# Editing a minibinder against a PadR family regulator

The target, a PadR family transcriptional regulator from Bacillota (possibly one domain of it): MTFQIQSQILEFCVLSIVSKGDVYGYQLTQRLQEAMTLSESTLYPVLRRLSAGGYLSTYDKNFDGRNRRYYRLTPMGRARLQGDLKMWKEYVLGVEKIIGGDER

The starting minibinder, 84 residues long: MSLVERLERVARRVTRYARERGLEELAELGDSLQMAAEFLEEEGELPDGEFTEMALEFARRRIGEARSIEEAMELLERFLEENQ

Co-folded model of the target and the binder:
Amino acid sequence: MTFQIQSQILEFCVLSIVSKGDVYGYQLTQRLQEAMTLSESTLYPVLRRLSAGGYLSTYDKNFDGRNRRYYRLTPMGRARLQGDLKMWKEYVLGVEKIIGGDER
Amino acid sequence: MSLVERLERVARRVTRYARERGLEELAELGDSLQMAAEFLEEEGELPDGEFTEMALEFARRRIGEARSIEEAMELLERFLEENQ
């Protein structure tokens, strides 16, 4: 896997997580680290790109003096996610044909 | 005040200052500091060193040289006081 492929996969994963409910930065990091090896420094540029591109928006929520910055999926982000899911399914099917061996 | 409280306060003030003036890079530093505060609260420690270096690099370009998040916060606090 190249670095560019990993970055596109991270963007797709972030959009998918946020599509299931607004999350704050720490929450999002934890969800990704449960499924894959990654550093916080790898995730932050992805969040910045997705926010700057209009696929995510943010808002702050204060509770008992604590601030949390939540990420929310925009309509544009939802459309991008649908396309990404289709491309991912096609990619996985191709890889599975090569490595799975139980093909026919 | 605790380190988490100080970090959150600085992040919030930096973000507000930057957004009011359209300073995108400074707003990004505010975002970085907010994420660091969330990590420190939940884990008891700051995010990894590469994340810290990114935040310090943003601070160097805008405010002044800092070798730690704590030094960066001190510079930002002074900057905010002087530019209120």

The target site included helical residues such as Gly25, Tyr26, Thr29, Glu40, Ser41 and Tyr44, beside a positively charged strand region bearing Arg66, Asn67, Arg68 and Arg69. The binder met it with helices 1 to 3 and a loop.

All structures and binding changes here were computed by a predictive model, not measured. Each candidate was built on the best design so far, the template, and compared with it.

## p.Asp31Tyr and p.Glu41Gln

In binder helix 2, Asp31 formed a salt bridge with target Arg69, while Glu41 bridged to target Arg68 and lay against Arg66. Replacing both brought a large predicted loss, and the model could not place the binder reliably. Removing negative charges opposite these arginines probably cost attraction.

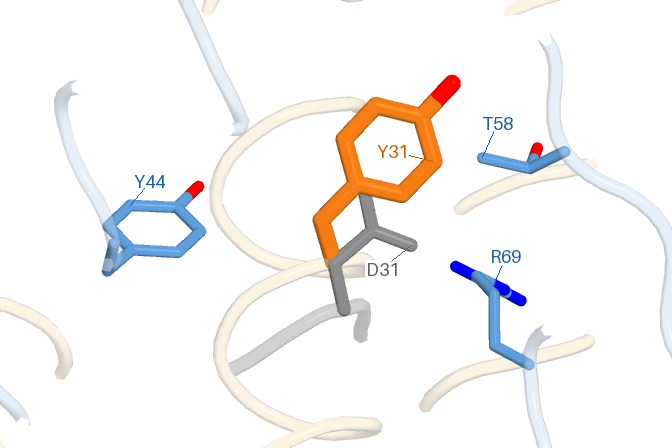
The p.Asp31Tyr edit near target Tyr44, Thr58 and Arg69, with the old side chain gray, the new one orange and target residues blue. These views use one predicted model apiece and draw its polar contacts as dashes; a bond that most other predictions lack is treated as absent in the text.

## p.Phe39Glu and p.Glu50Asp

The binder's Phe39, in helix 2, rested on target Tyr26, Thr29 and Glu40; its Glu50, in helix 3, hydrogen-bonded to target Ser41. This candidate ranked far worse, with no dependable binding arrangement. Trading a ring for an acid beside target Glu40 plausibly sacrificed packing and added repulsion.

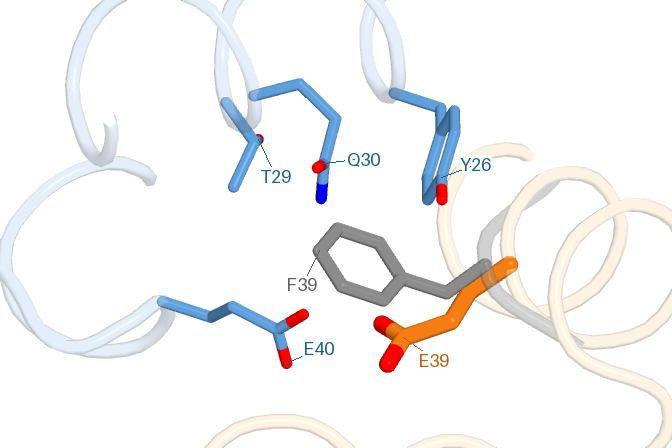
The p.Phe39Glu edit with target Tyr26, Thr29 and Glu40.

## p.Thr15Glu and p.Glu38Val

Binder Thr15, in helix 1, hydrogen-bonded to target Arg69. Binder Glu38, in helix 2, lay against target Tyr24 and Arg68 and hydrogen-bonded to the backbone of Gly25, Tyr26 and Arg69. The edits were expected to hurt badly, and the complex became uncertain. Valine cannot accept hydrogen bonds from backbone NH groups, a likely part of the cost.

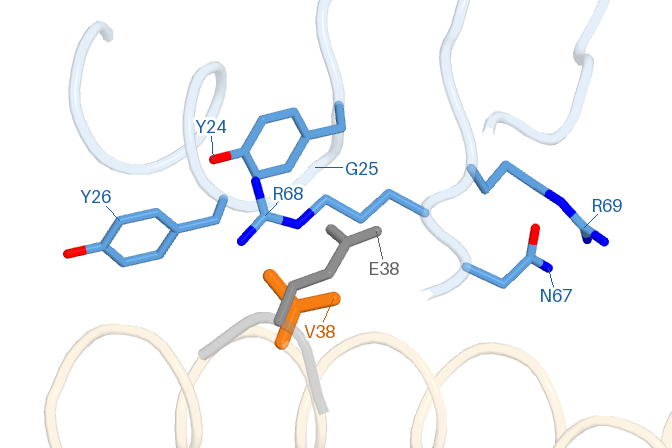
The p.Glu38Val edit with target Tyr24, Gly25, Tyr26, Arg68 and Arg69.

## p.Asp31Gly and p.Met35His

Binder Asp31 paired with target Arg69, and Met35, a helical turn along, sat against target Gly25. A much weaker binder was expected, and its placement was unresolved. Glycine removes the charge and tends to loosen helices, while histidine may have been too polar or rigid to replace methionine.

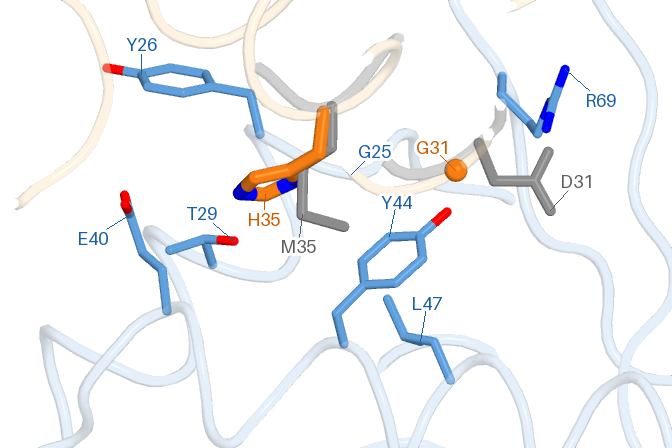
The p.Met35His and p.Asp31Gly edits with target Gly25, Tyr44 and Arg69.

## p.Met35Phe and p.Phe39His

Binder Met35 and Phe39 formed a nonpolar patch over target Gly25, Tyr26, Thr29 and Glu40. The candidate ranked worse and lacked a trustworthy docked structure. Rings at both positions were evidently not enough; methionine's flexibility or phenylalanine's nonpolar face may have been missed.

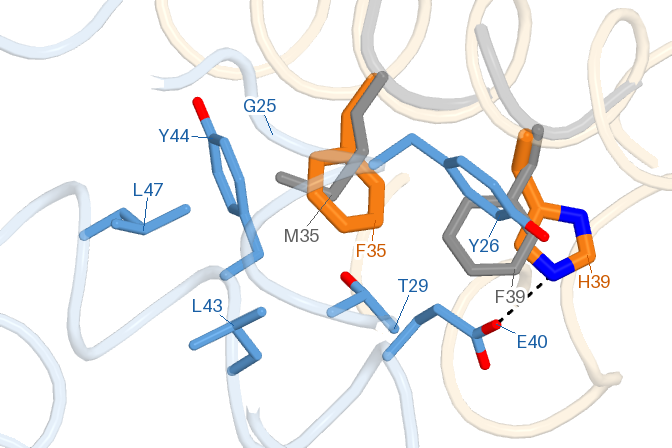
The p.Met35Phe and p.Phe39His edits with target Gly25, Tyr26, Thr29 and Glu40.

## p.Glu38Leu, p.Phe39Ile and p.Glu41Lys

Binder Glu38 held the target's backbone, Phe39 covered its Tyr26 and Thr29, and Glu41 paired with its Arg68. The predicted loss was large, with no reliable fit. Lost hydrogen bonds, altered packing and a positive charge facing arginines could each have contributed.

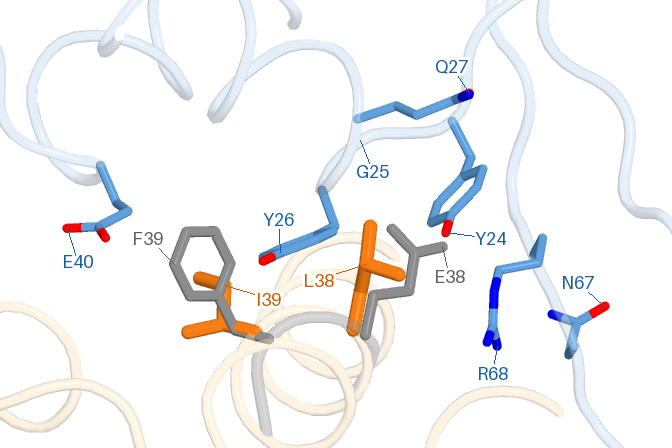
The p.Glu38Leu and p.Phe39Ile edits, overlaid on the template's pose, with target Tyr24, Gly25, Tyr26, Glu40 and Arg68.

## p.Ser32Ala and p.Phe58Met

Binder Ser32, in helix 2, only grazed target Tyr44, as Phe58, in helix 3, did target Arg48. This pair was expected to help and became the template.

Binder Ala32 settled against target Tyr44 and hydrogen-bonded to it through its own backbone. Binder Met35 also reached that ring, while Met58 brushed it and Arg48. A snugger nonpolar setting for the tyrosine probably explained the gain, though neither edit was tested alone.

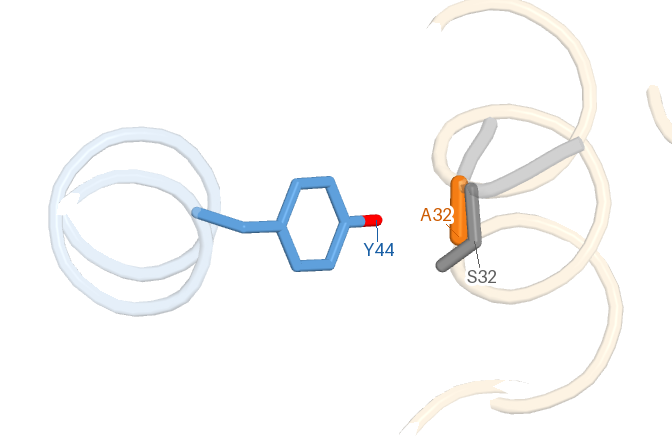
The p.Ser32Ala edit beside target Tyr44.

## p.Arg12Lys and p.Glu43Arg

In helix 1, binder Arg12 skimmed target Asp60, Asn67 and Arg69. In helix 2, Glu43 leaned on target Tyr26 and hydrogen-bonded to it. The candidate ranked better, so both edits were carried forward.

Binder Lys12 lay against target Asn67. Binder Arg43 gave up the hydrogen bond but stayed on Tyr26 and formed a salt bridge with target Glu40, which also gained a hydrogen bond from the backbone of binder Asp48. The charge reversal plausibly suited this acidic spot.

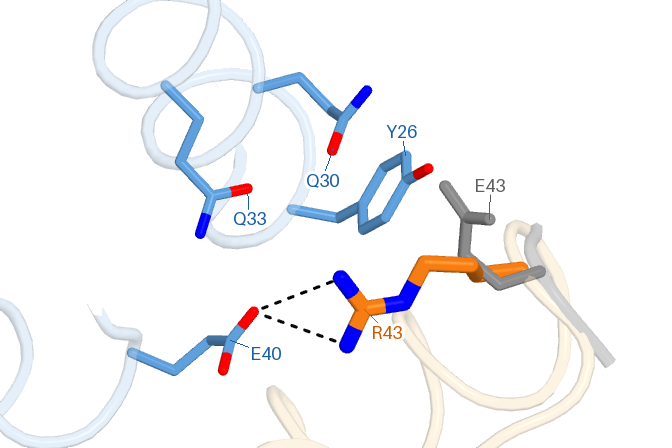
The p.Glu43Arg edit with target Tyr26 and Glu40.

## p.Arg19His and p.Phe39Tyr

Binder Arg19, in helix 1, hydrogen-bonded to target Thr58, and Phe39 still covered target Tyr26, Thr29 and Glu40. The result was a predicted loss.

Binder His19 made no lasting contact. Tyr39 hydrogen-bonded to target Glu40 but left Thr29, and binder Arg43 and Asp48 lost their polar links to Glu40. The added hydroxyl may have disrupted a better network than it created.

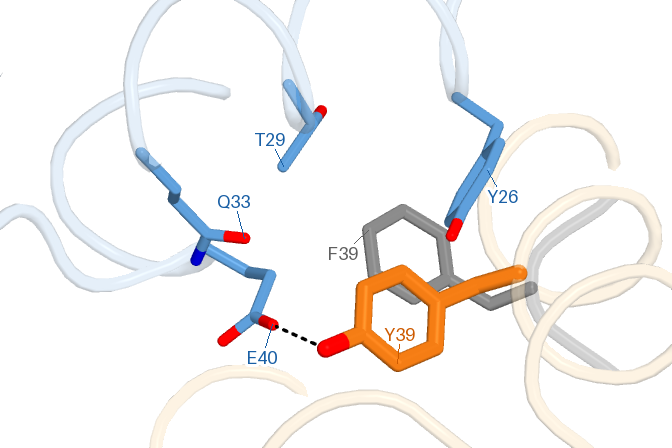
The p.Phe39Tyr edit with target Tyr26, Thr29 and Glu40.

## p.Glu24Arg and p.Ala72Met

Neither binder Glu24, in helix 2, nor Ala72, in helix 4, touched the target consistently. The candidate was expected to be a stronger binder and became the template.

Binder Arg24 just reached target Ala52, Met72 stayed clear, and Ala32 lost its backbone hydrogen bond to target Tyr44. These contacts did not explain the gain.

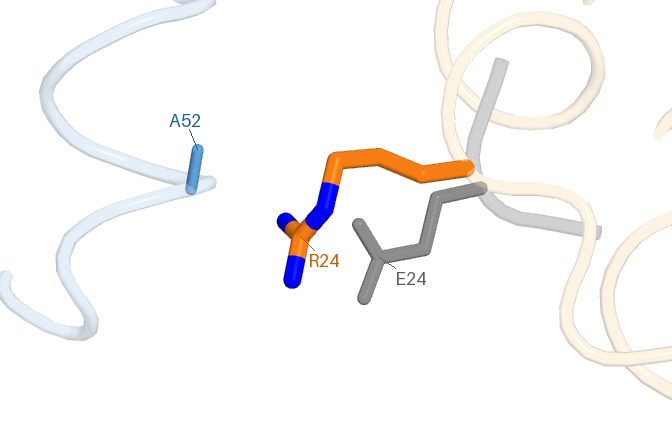
The p.Glu24Arg edit near target Ala52.

## p.Glu41Asp, p.Glu50Ala and p.Thr52Ile

Binder Glu41 lay on target Arg66 and paired with Arg68. In helix 3, Glu50 hydrogen-bonded to target Ser41, and Thr52 had no regular target partner. Together the edits gave a predicted gain and were kept.

Binder Asp41 switched its salt bridge to target Arg66, Ala50 only brushed target Ser41, and Ile52 remained off the interface. The shorter acid may have suited Arg66, although its share was not isolated. The hydrogen bond from Glu50 appeared dispensable.

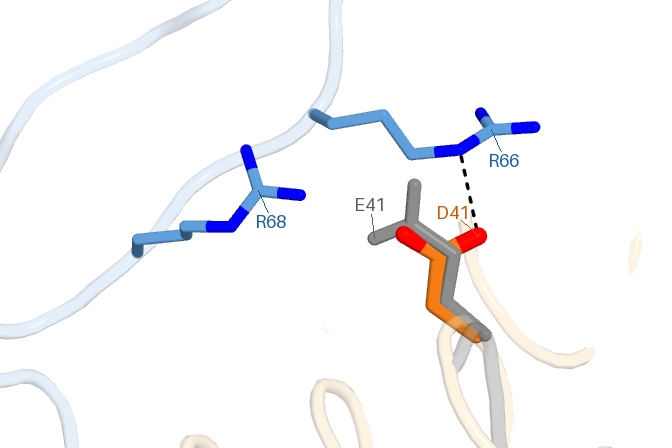
The p.Glu41Asp edit with target Arg66 and Arg68.

## p.Glu8Asp and p.Asp48Leu

Binder Glu8, in helix 1, lay along target Arg66 and Asn67, hydrogen-bonding to the latter's backbone. Asp48, in the binder's loop, hydrogen-bonded with target Glu40 and Ser41, including their backbone, despite the like charge of Glu40. This candidate ranked worse.

Binder Asp8 preserved its contacts, but Leu48 merely skimmed target Ser39 and Glu40. Binder Met54 left target Pro45, though Lys12 and Asp41 gained packing. The loop's lost hydrogen bonds were the likelier cause.

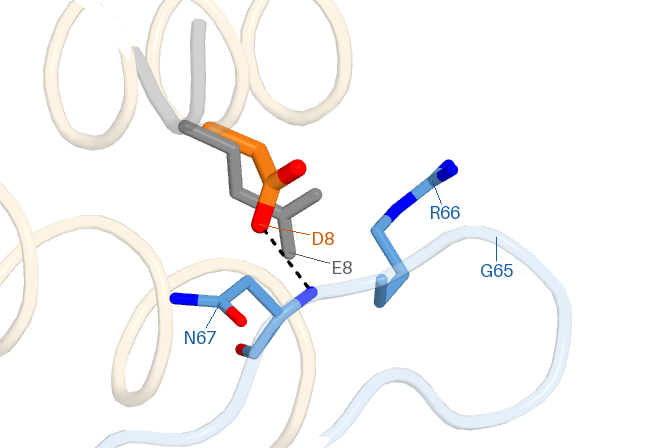
The p.Glu8Asp edit with target Gly65, Arg66 and Asn67.

## p.Glu38Met and p.Pro47Ala

Binder Glu38 gripped the backbone of target Gly25, Tyr26 and Arg69, while the loop's Pro47 rested on target Glu40. A far weaker binder was expected, and no credible complex emerged. Like valine and leucine, methionine lacks the carboxylate that probably anchored position 38; losing proline may also have loosened the loop.

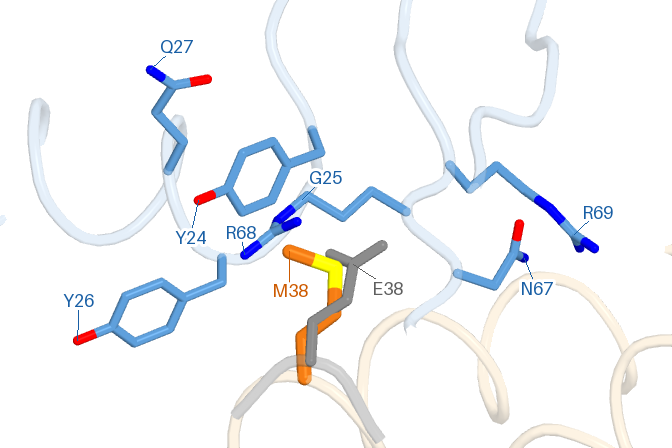
The p.Glu38Met edit, overlaid on the template's pose, with target Tyr24, Gly25, Tyr26 and Arg69.

## p.Glu28Ala, p.Asp31Leu and p.Phe51His

In binder helix 2, Glu28 paired with target Arg48 and made a backbone hydrogen bond to Tyr44, while Asp31 paired with Arg69. Helix 3's Phe51 covered target Glu40, Ser41 and Tyr44. These edits were expected to hurt severely.

Binder Ala28 kept its backbone bond and packing, but both salt bridges vanished, with Leu31 making only glancing contacts. His51 left target Glu40, and binder Asp48 lost its bonds to the target's backbone. The damage was probably shared.

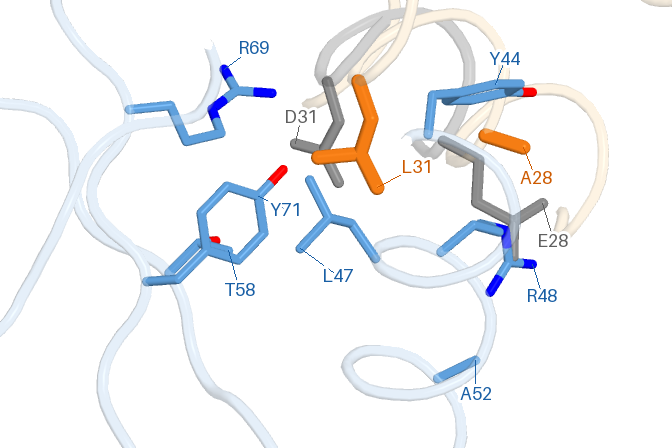
The p.Glu28Ala and p.Asp31Leu edits with target Tyr44, Arg48, Arg69 and Tyr71.

## p.Glu42Ser and p.Asp48Lys

Binder Glu42, in helix 2, hydrogen-bonded to target Tyr24, lay on Tyr26 and paired with Arg68. Binder Asp48 tied the loop to target Glu40 and Ser41. The changes amounted to a predicted loss.

Binder Ser42 stayed on Tyr26 but lost Tyr24 and had only a hydrogen bond to Arg68. Lys48 scarcely reached target Glu40 despite their opposite charges, suggesting that hydrogen-bond geometry mattered more here than charge.

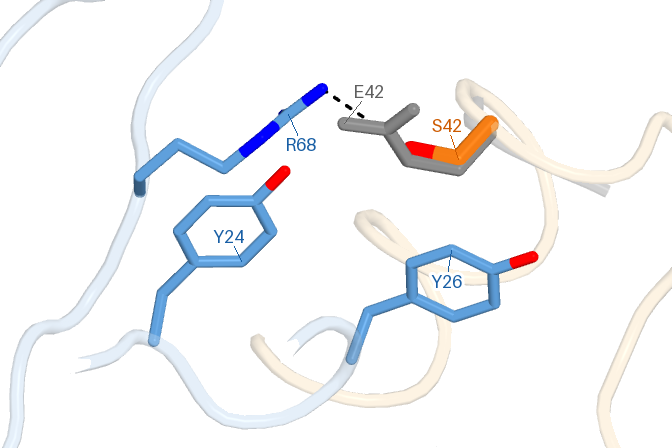
The p.Glu42Ser edit with target Tyr24, Tyr26 and Arg68.

## p.Asp31Glu, p.Met35Ser and p.Phe39Leu

Binder Asp31 paired with target Arg69, Met35 spanned target Gly25 and Tyr44, and Phe39 covered target Tyr26, Thr29 and Glu40. The candidate ranked much worse.

Binder Glu31 kept the charge but lost the salt bridge, Ser35 only grazed Tyr44, and Leu39 left Thr29. Binder Thr15 also parted from Arg69, despite new contacts by Ala32 and Asp41. Smaller side chains probably underfilled the nonpolar patch, and glutamate may have been too long.

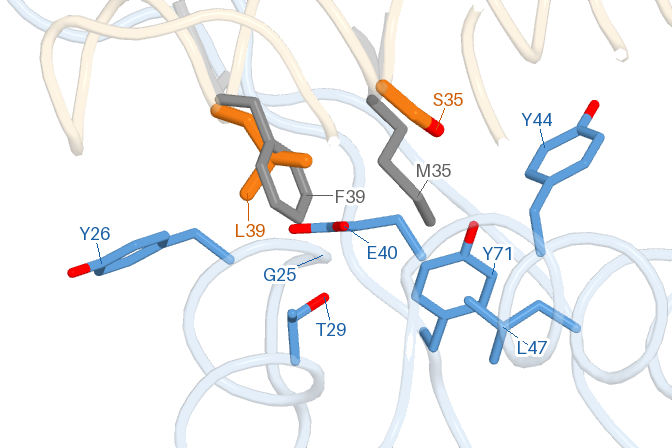
The p.Phe39Leu and p.Met35Ser edits with target Gly25, Tyr26, Thr29 and Tyr44.

## What the target wants from a binder

The best design carried p.Arg12Lys, p.Glu24Arg, p.Ser32Ala, p.Glu41Asp, p.Glu43Arg, p.Glu50Ala, p.Thr52Ile, p.Phe58Met and p.Ala72Met. It ranked far better than the start, with a confidently predicted interface.

Its sequence: MSLVERLERVAKRVTRYARERGLRELAELGDALQMAAEFLDERGELPDGAFIEMALEMARRRIGEARSIEEMMELLERFLEENQ

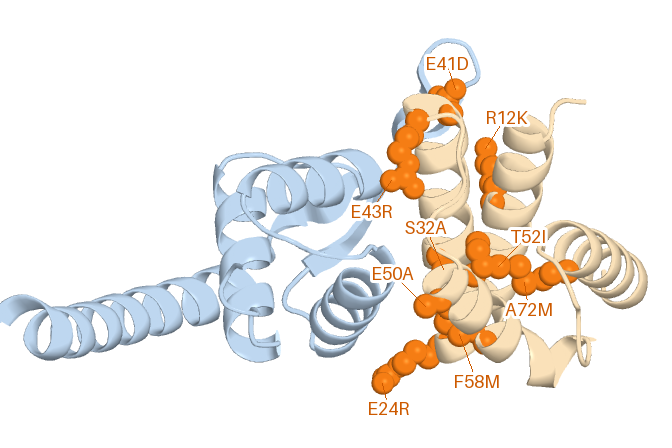
The final complex, with the target pale blue, the binder pale orange and side chains that differ from the start as orange spheres.

Because edits came in groups, preferences at single positions remained inferences. The predictions favored acids facing the target's arginines: binder Glu28 at Arg48, Asp31 at Arg69, Asp41 at Arg66 and Glu42 at Arg68. They also favored binder Glu38 and Asp48 as partners for the target's backbone, and Arg43 opposite target Glu40.

The preferred nonpolar core placed binder Phe39 on target Tyr26 and Thr29 and Met35 on Gly25, with Ala32, Met35, Phe51, Met54 and Met58 around target Tyr44.

The predictions argued against nonpolar residues at binder position 38, leucine or lysine at 48, and removing the negative charge at 41. Every candidate that replaced binder Asp31, Met35 or Phe39 ranked worse, even with a similar side chain, so those positions appeared to need the right shape as well as the right chemistry.